The target is the THUMP domain of ribosomal RNA large subunit methyltransferase K/L from Pseudomonas savastanoi pv. phaseolicola.

Target sequence (residues unprefixed): TAYRLCLWSRLANRVLLVLKRFPMKDAEDLYHGVLDVEWQDHLESDGTIAVEFSGHGSGIDNTHFGALKVKDAIVDKLRTPDGERPSVDKINPDLRVHLRLDRGEAILSLDL

Starting antibody Fv (heavy chain H:, light chain L:, each numbered sequentially): VH: EVKLEESGGGLVQPGGSMKLSCAASGFELAFYQMDWVRQSPEKGLEWVAEIKYYRLNYAIHYAESVKGRFTVSRDDSKSSVYLQMNSLRAEDTGIYYCSGRRFSYWGQGTLVTVSA VL: QVVLTQSPGIMSASPGEKVTITCSASSSVDDVYWFQQKPGTSPKLWIYSTSVLQSGVPARFRGSGSGTSYSLTISRMEAEDAATYYCQQQYSIPYTFGGGTKLEIK

Predicted complex (target, then binder):
């Protein structure tokens, strides 16, 4: 039993750290829910990010648009007074962020 | 329906001052950043200023060409954004737009003419 | 500041013709935004973040690009597409617009 659980964990090959769960009715709720996270605890303003968005509903039919809204919130939170902000790096980012939308609930995670 | 309406434009002499207003309806202004953008035949579209909202500590940024002369402000209880323009120059002439929600909404603009 | 250079400044296209407008950035900007403006009206956000068409934008429009090179393409020109198109970057403060491309119908 313990061996099977360890093997499943290794085969999954992903570790998601859930940062926040929040209800969302539209893209604005998504943006604000993500904005409220203390992103400075996870990423430098000159760091790099990649965002994935999965699911649909709450007025979001395009996952690319959803991912962009999450990215906008992170960038807006971290932008410095002199204008520095994180850049997108889809290949080798400093931080991988995942947003899953499930029946009106957003689940915001870091993909470790 | 979202609506942004600028007012306060007109003719002003160089060195003068003018205050523009932008009245918002159809959305809760308090939750969004707002921007001023101006347009002239010679320079096209030119971003002027942004003002963030309470979650971002009302942070403000200005285009270099207006820094020190223009002041953006907001009054969320009146659903309004303002642009105080001082020490006006001929090159400030143009149509001034209020824009919101990351440039998704635009007003119809108000004309500012700076001429002797 | 990031300078956006649009090309061409003015062009004409016949109905049905493919149109491509380019926007070149002086440094990398992650994405650009496209605006359409017709005479006497305010600009309209047309393409969000390089490639996402705004609601009501015809499917004949496409945005693409990365880094310093971006484009807006109309697969088949229609008379209603005649307008001035601007690209914008929101990566660096100050935010900047391209000089515009005036697209005319032949």
């Amino acid at each position: 039993t313990a061996y099977r659980l360890c093997l499943w964990s290794r085969l999954a090959n992903r570790v998601l750290l859930v940062l926040k769960r929040f209800p969302m009715k539209d893209a604005e709720d998504l943006y604000h829910g993500v904005l409220d996270v203390e992103w400075q605890d996870h990423l430098e303003s000159d760091g790099t990010i990649a965002v994935e968005f999965s699911g649909h509903g709450s007025g979001i039919d395009n996952t690319h648009f959803g991912a962009l809204k999450v990215k906008d919130a992170i960038v807006d939170k971290l932008r410095t007074p002199d204008g520095e902000r994180p850049s997108v790096d889809k290949i080798n980012p400093d931080l991988r962020v995942h947003l899953r939308l499930d029946r009106g609930e957003a689940i915001l995670s870091l993909d470790l | 329906e979202v609506k942004l309406e600028e007012s306060g434009g007109g003719l002003v002499q160089p060195g003068g001052s003018m205050k523009l207003s932008c009245a918002a309806s159809g959305f809760e202004l308090a939750f969004y950043q707002m921007d001023w953008v101006r347009q002239s035949p010679e320079k096209g579209l030119e971003w002027v200023a942004e003002i963030k909202y309470y979650r971002l500590n009302y942070a403000i940024h200005y285009a270099e060409s207006v820094k020190g002369r223009f002041t953006v402000s907001r009054d969320d209880s009146k659903s309004s954004v303002y642009l105080q323009m001082n020490s006006l120059r001929a090159e400030d002439t143009g149509i001034y737009y209020c824009s919101g929600r990351r440039f998704s909404y635009w007003g119809q603009g108000t004309l500012v003419t700076v001429s002797a | 500041q990031v300078v956006l250079t649009q090309s061409p400044g003015i062009m004409s296209a016949s109905p049905g013709e493919k149109v491509t407008i380019t926007c070149s950035a002086s440094s990398s900007v992650d994405d650009v935004y496209w605006f359409q403006q017709k005479p006497g009206t305010s600009p309209k956000l047309w393409i969000y973040s390089t490639s996402v068409l705004q609601s009501g934008v015809p499917a004949r429009f496409r945005g693409s690009g990365s880094g310093t090179s971006y484009s807006l393409t109309i697969s088949r020109m229609e008379a209603e597409d005649a307008a001035t198109y601007y690209c914008q970057q929101q990566y660096s403060i100050p935010y900047t617009f391209g000089g515009g491309t005036k697209l005319e119908i032949k």

All structures and binding effects were computed rather than measured.

The first candidate, L:Ser49Lys in CDR-L2, had sharply decreased predicted affinity. Serine had rested against Leu68 on a target helix, and a long, charged lysine may not fit there. The variant had no reliable pose to confirm this.

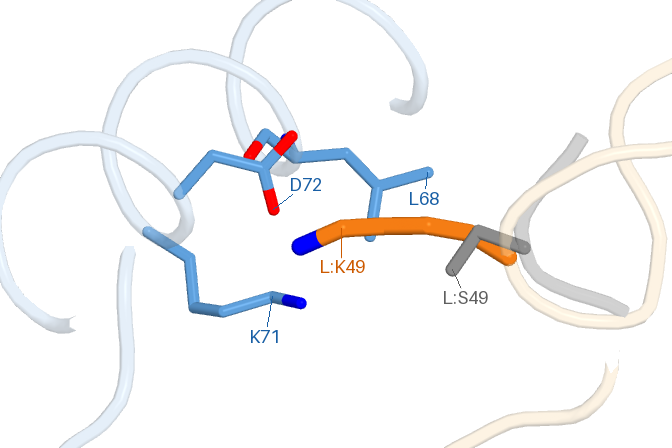
L:Ser49Lys overlaid on the starting pose near Leu68, Lys71 and Asp72, with the old side chain gray, the new orange and target residues blue. In every panel, a dashed line is a polar contact in that particular model; only those that persist from model to model count as bonds in the text.

Relative to the starting design, L:Ile93Gln in CDR-L3 was predicted to bind far worse. Isoleucine had lain against the target's loop residues Arg79 and Gly83. Glutamine could not be placed with confidence, but the loss suggested that this spot prefers nonpolar surface to a polar amide.

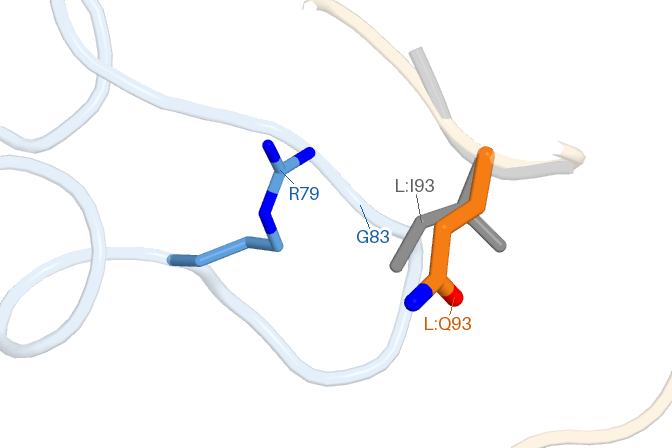
L:Ile93Gln overlaid on the starting pose near Arg79 and Gly83.

Taken alone, L:Val52Gly in CDR-L2 was expected to bind more tightly, and it became the current lead. Valine had pressed on His64 and Phe65, whereas glycine only grazed His64. However, L:Ser49 gained hydrogen bonds to His64, and L:Tyr48 traded its bond to Asp72 for one to Asn62. Removing bulk perhaps let the loop settle against the helix, outweighing lost contacts with Pro81 and Gly83.

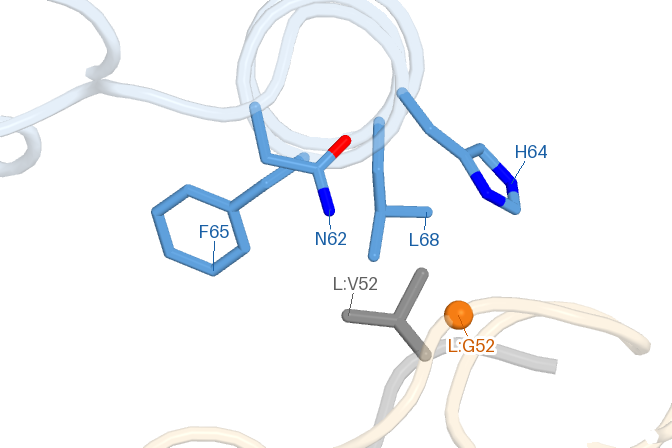
L:Val52Gly with Asn62, His64, Phe65 and Leu68.

Modelled binding after H:Gln33Asn in CDR-H1 was far worse than the current lead's. Glutamine had brushed Asp76, and the shorter asparagine brushed Tyr31 and Asp76, which explained little. The cost may have been indirect: despite small heavy-chain gains, L:Tyr48 lost its bond to Asn62 and L:Ser49 lost part of its grip on His64.

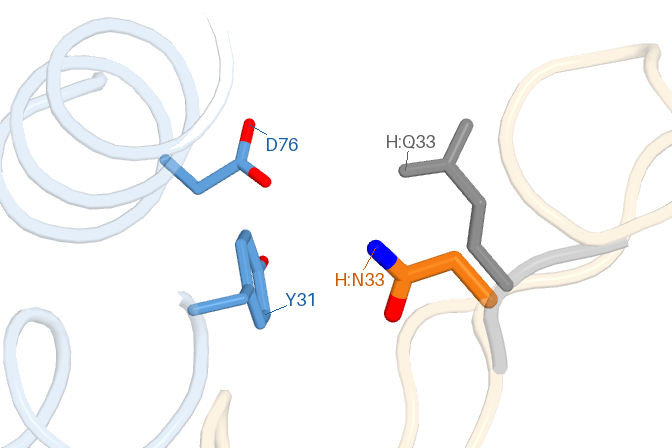
H:Gln33Asn with Tyr31 and Asp76.

H:Arg55Lys/L:Gln90Glu/L:Ile93Tyr left the predicted hold on the target tighter, and all three swaps were carried forward. In CDR-H2, lysine kept arginine's salt bridge to Asp36 and its contact with Leu35, but gave up His32. In CDR-L3, L:Glu90 made a backbone hydrogen bond to Arg79, which glutamine had only skimmed in the lead. L:Tyr93 covered both Arg79 and Gly83, where isoleucine had by then reached only Arg79. A broad ring plausibly suits that loop, though no single swap could be credited.

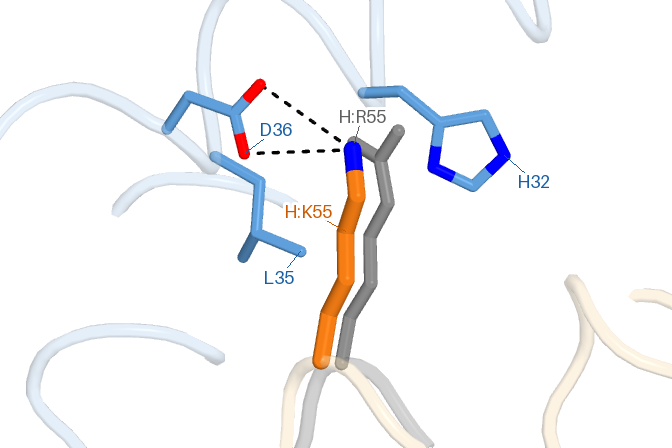
H:Arg55Lys with His32, Leu35 and Asp36.

In terms of predicted binding, H:Tyr53His in CDR-H2 was an improvement and became the current lead. Both rings sat against the target's helical Tyr31 and His32, but histidine hydrogen-bonded to Tyr31 where tyrosine had bonded to His32. The smaller ring may have offered better bonding geometry, even though H:Leu56 slipped off Leu35.

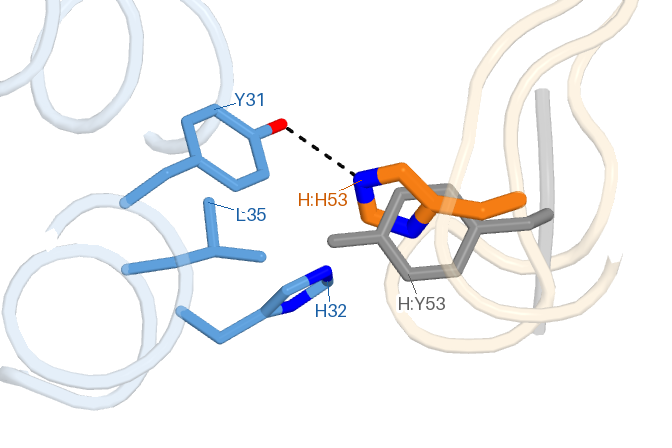
H:Tyr53His with Tyr31, His32 and Leu35.

With H:Arg102Ile in CDR-H3, computed affinity was roughly maintained, and the lead stayed. Arginine had formed salt bridges with Asp72 and Asp76, while isoleucine made no lasting contact. Those bridges apparently added little overall, perhaps because pairing charges costs them favorable interactions with water.

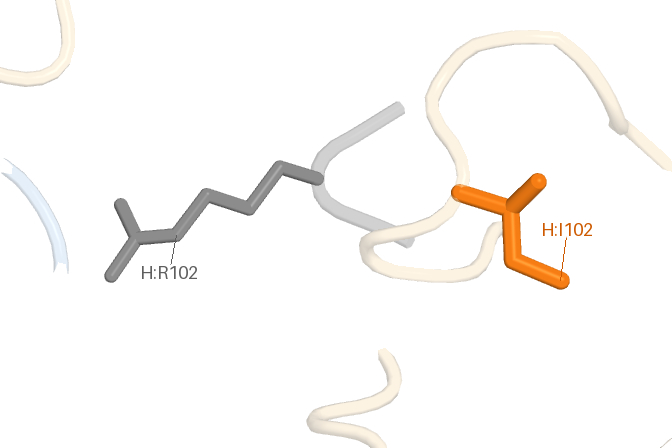
H:Arg102Ile, with the earlier binder overlaid on the new pose and no target residue close enough to draw.

Relative to the current lead, L:Asp30Ile/L:Ser49Asn/L:Tyr91Leu was predicted to bind far worse. In CDR-L1, L:Asp30 had paired with Arg85 and bonded to the Val88 backbone, neither of which an isoleucine side chain can do. L:Ser49 had bonded to His64, and L:Tyr91 in CDR-L3 had lain against Arg85 and Ser87. With every light-chain loop altered and no dependable pose, the loss could not be assigned to one swap.

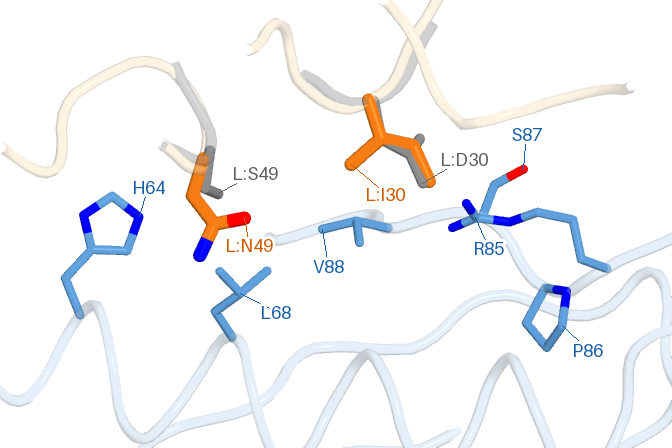
L:Ser49Asn and L:Asp30Ile overlaid on the lead's pose near His64, Leu68, Arg85, Pro86, Ser87 and Val88.

Taken alone, H:Tyr32Arg in CDR-H1 was expected to bind far less tightly than the current lead. Tyrosine had leaned on Glu28. Arginine might seem a natural partner for that acid, yet the model found no convincing pose, suggesting that the ring's shape mattered more than an opposite charge.

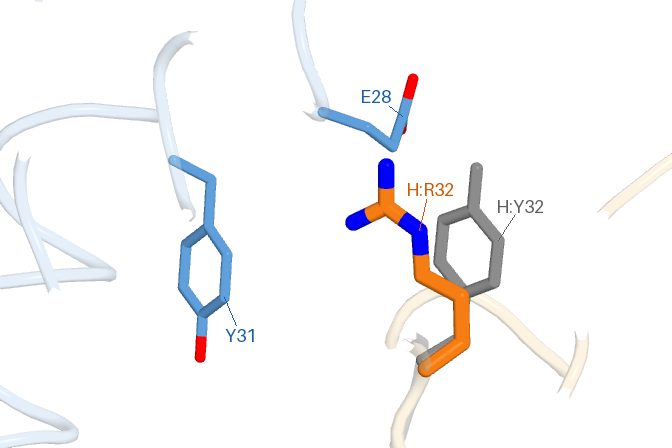
H:Tyr32Arg overlaid on the lead's pose near Glu28 and Tyr31.

Modelled binding after H:Tyr32Glu/L:Ser49Pro/L:Ser51Asp was far worse than the current lead's. H:Glu32 replaced the ring with a negative charge beside Glu28. L:Pro49 still touched His64 and Leu68 but lacked serine's hydrogen bonds, and L:Tyr48 came away from His64 and Phe65. In CDR-L2, L:Asp51 bonded to His64, which serine had only grazed. Repulsion and lost contacts plausibly outweighed that gain, though their shares were unclear.

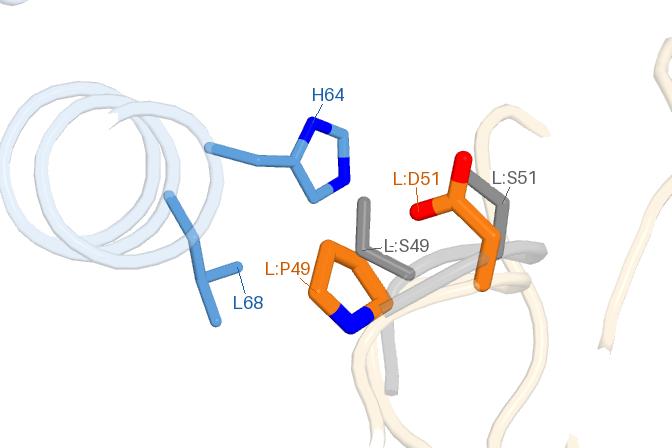
L:Ser49Pro and L:Ser51Asp with His64 and Leu68.

H:Arg102Tyr left the predicted hold about as it was and was not kept. Tyrosine rested on Asp72 and hydrogen-bonded to Asp76 in place of the salt bridges, while H:Tyr32 gained a bond to Glu28. A positive charge again seemed dispensable here.

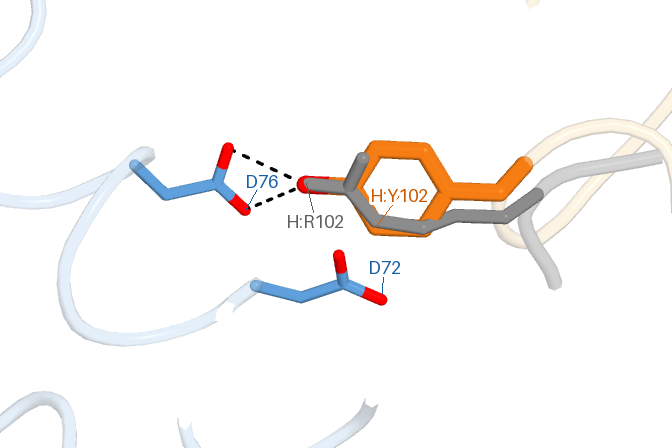
H:Arg102Tyr with Asp72 and Asp76.

In terms of computed binding, H:Arg102Gln was neither a gain nor a loss, so arginine remained. Glutamine replaced the salt bridges with a hydrogen bond to Asp72, and H:Tyr32 again bonded to Glu28. With charged, aliphatic, aromatic and amide side chains faring alike, the position looked permissive.

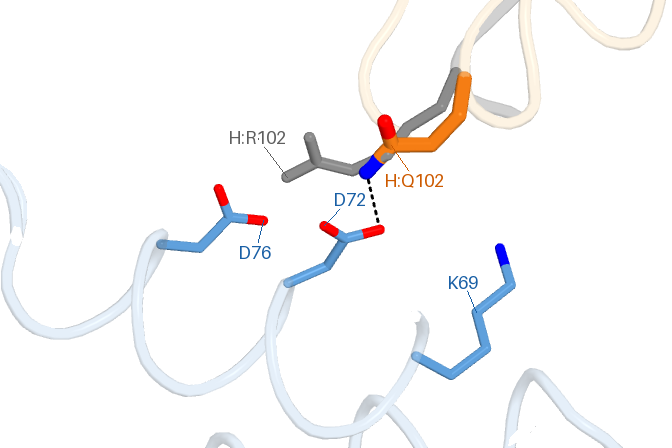
H:Arg102Gln with Lys69, Asp72 and Asp76.

The predicted affinity of L:Asp31Ser/L:Tyr48Met/L:Ser49Glu decreased, and the lead stood. In CDR-L1, L:Ser31 gave up aspartate's marginal contact with Lys71. At the framework position beside CDR-L2, L:Met48 kept tyrosine's contacts with Phe65 and Leu68 but lost His64. L:Glu49 gained a salt bridge to Lys71 yet also let go of His64. Releasing that histidine was a likely cost, although the swaps were not separated.

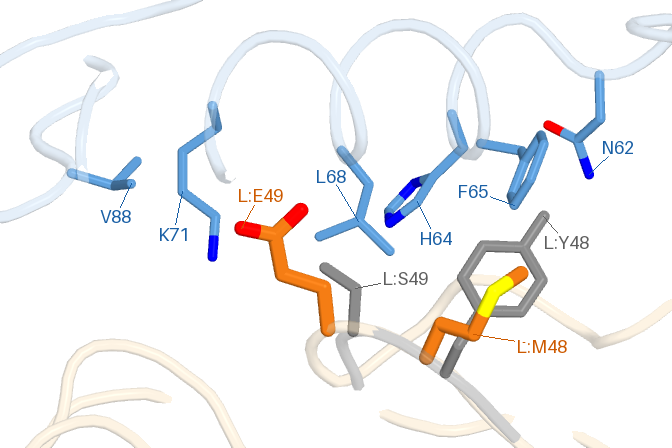
L:Tyr48Met and L:Ser49Glu with Asn62, His64, Phe65, Leu68, Lys71 and Val88.

Relative to the current lead, L:Ser51Gly was predicted to bind about the same and was not adopted. Both residues merely brushed His64, so the serine hydroxyl probably contributed little.

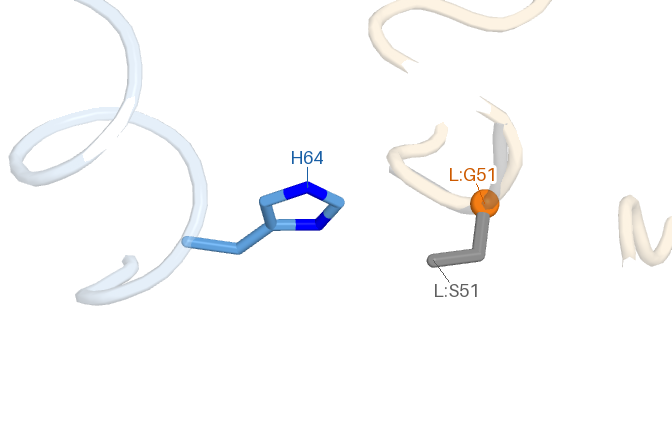
L:Ser51Gly with His64.

Taken alone, L:Tyr91Phe was expected to bind about as tightly as the current lead, which stayed. Phenylalanine kept the backbone bond to Arg79 and the contacts with Arg85 and Ser87, losing only the hydrogen bond to Ser87. The ring appeared sufficient without its hydroxyl.

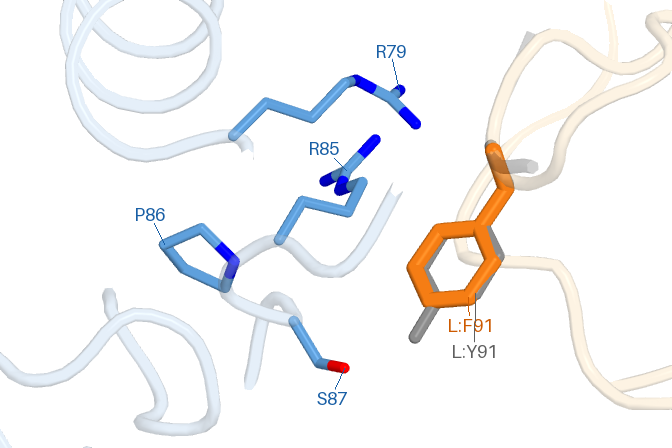
L:Tyr91Phe with Arg79, Arg85, Pro86 and Ser87.

The best design overall carried H:Tyr53His/H:Arg55Lys/L:Val52Gly/L:Gln90Glu/L:Ile93Tyr. It had a confidently modelled interface and was predicted to bind far better than the start.

Final sequence: VH: EVKLEESGGGLVQPGGSMKLSCAASGFELAFYQMDWVRQSPEKGLEWVAEIKHYKLNYAIHYAESVKGRFTVSRDDSKSSVYLQMNSLRAEDTGIYYCSGRRFSYWGQGTLVTVSA VL: QVVLTQSPGIMSASPGEKVTITCSASSSVDDVYWFQQKPGTSPKLWIYSTSGLQSGVPARFRGSGSGTSYSLTISRMEAEDAATYYCQQEYSYPYTFGGGTKLEIK

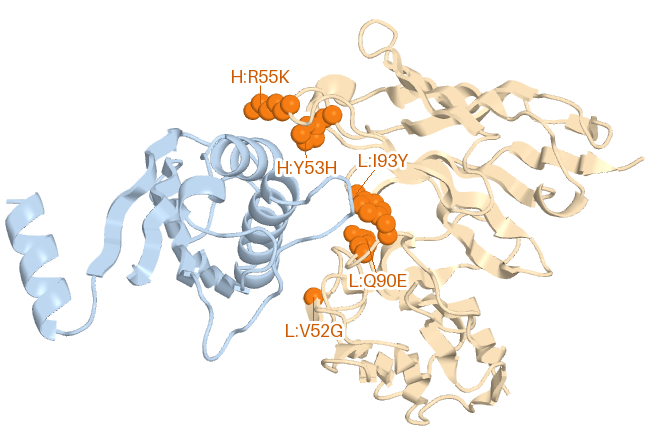
The final complex, with the target pale blue, the binder pale orange and side chains that differ from the start as orange spheres.

The predictions favored a binder that gripped three areas of this target. At the helix bearing His64, Phe65 and Leu68, they favored tyrosine at L:48, a small hydrogen-bonding serine at L:49 and glycine at L:52. Along the loop from Arg79 to Val88, the best design used aromatic rings at L:91 and L:93, backbone bonding to Arg79 from L:Glu90 and L:Tyr91, and an acid at L:30 facing Arg85. On the helix from Glu28 to Asp36, the predictions favored tyrosine at H:32, histidine at H:53 and a positive side chain at H:55. H:Arg101 and H:Lys52 paired with Glu28 and Asp76, but were never varied.

H:102 tolerated varied chemistry, and the hydroxyls at L:51 and L:91 appeared optional. The predictions disfavored either charge at H:32, glutamine at L:93 and shortening H:Gln33 to asparagine. Every candidate that replaced L:Ser49 also fared worse, though only lysine was tried alone. Overall, close fit seemed to count for more than added charge pairs.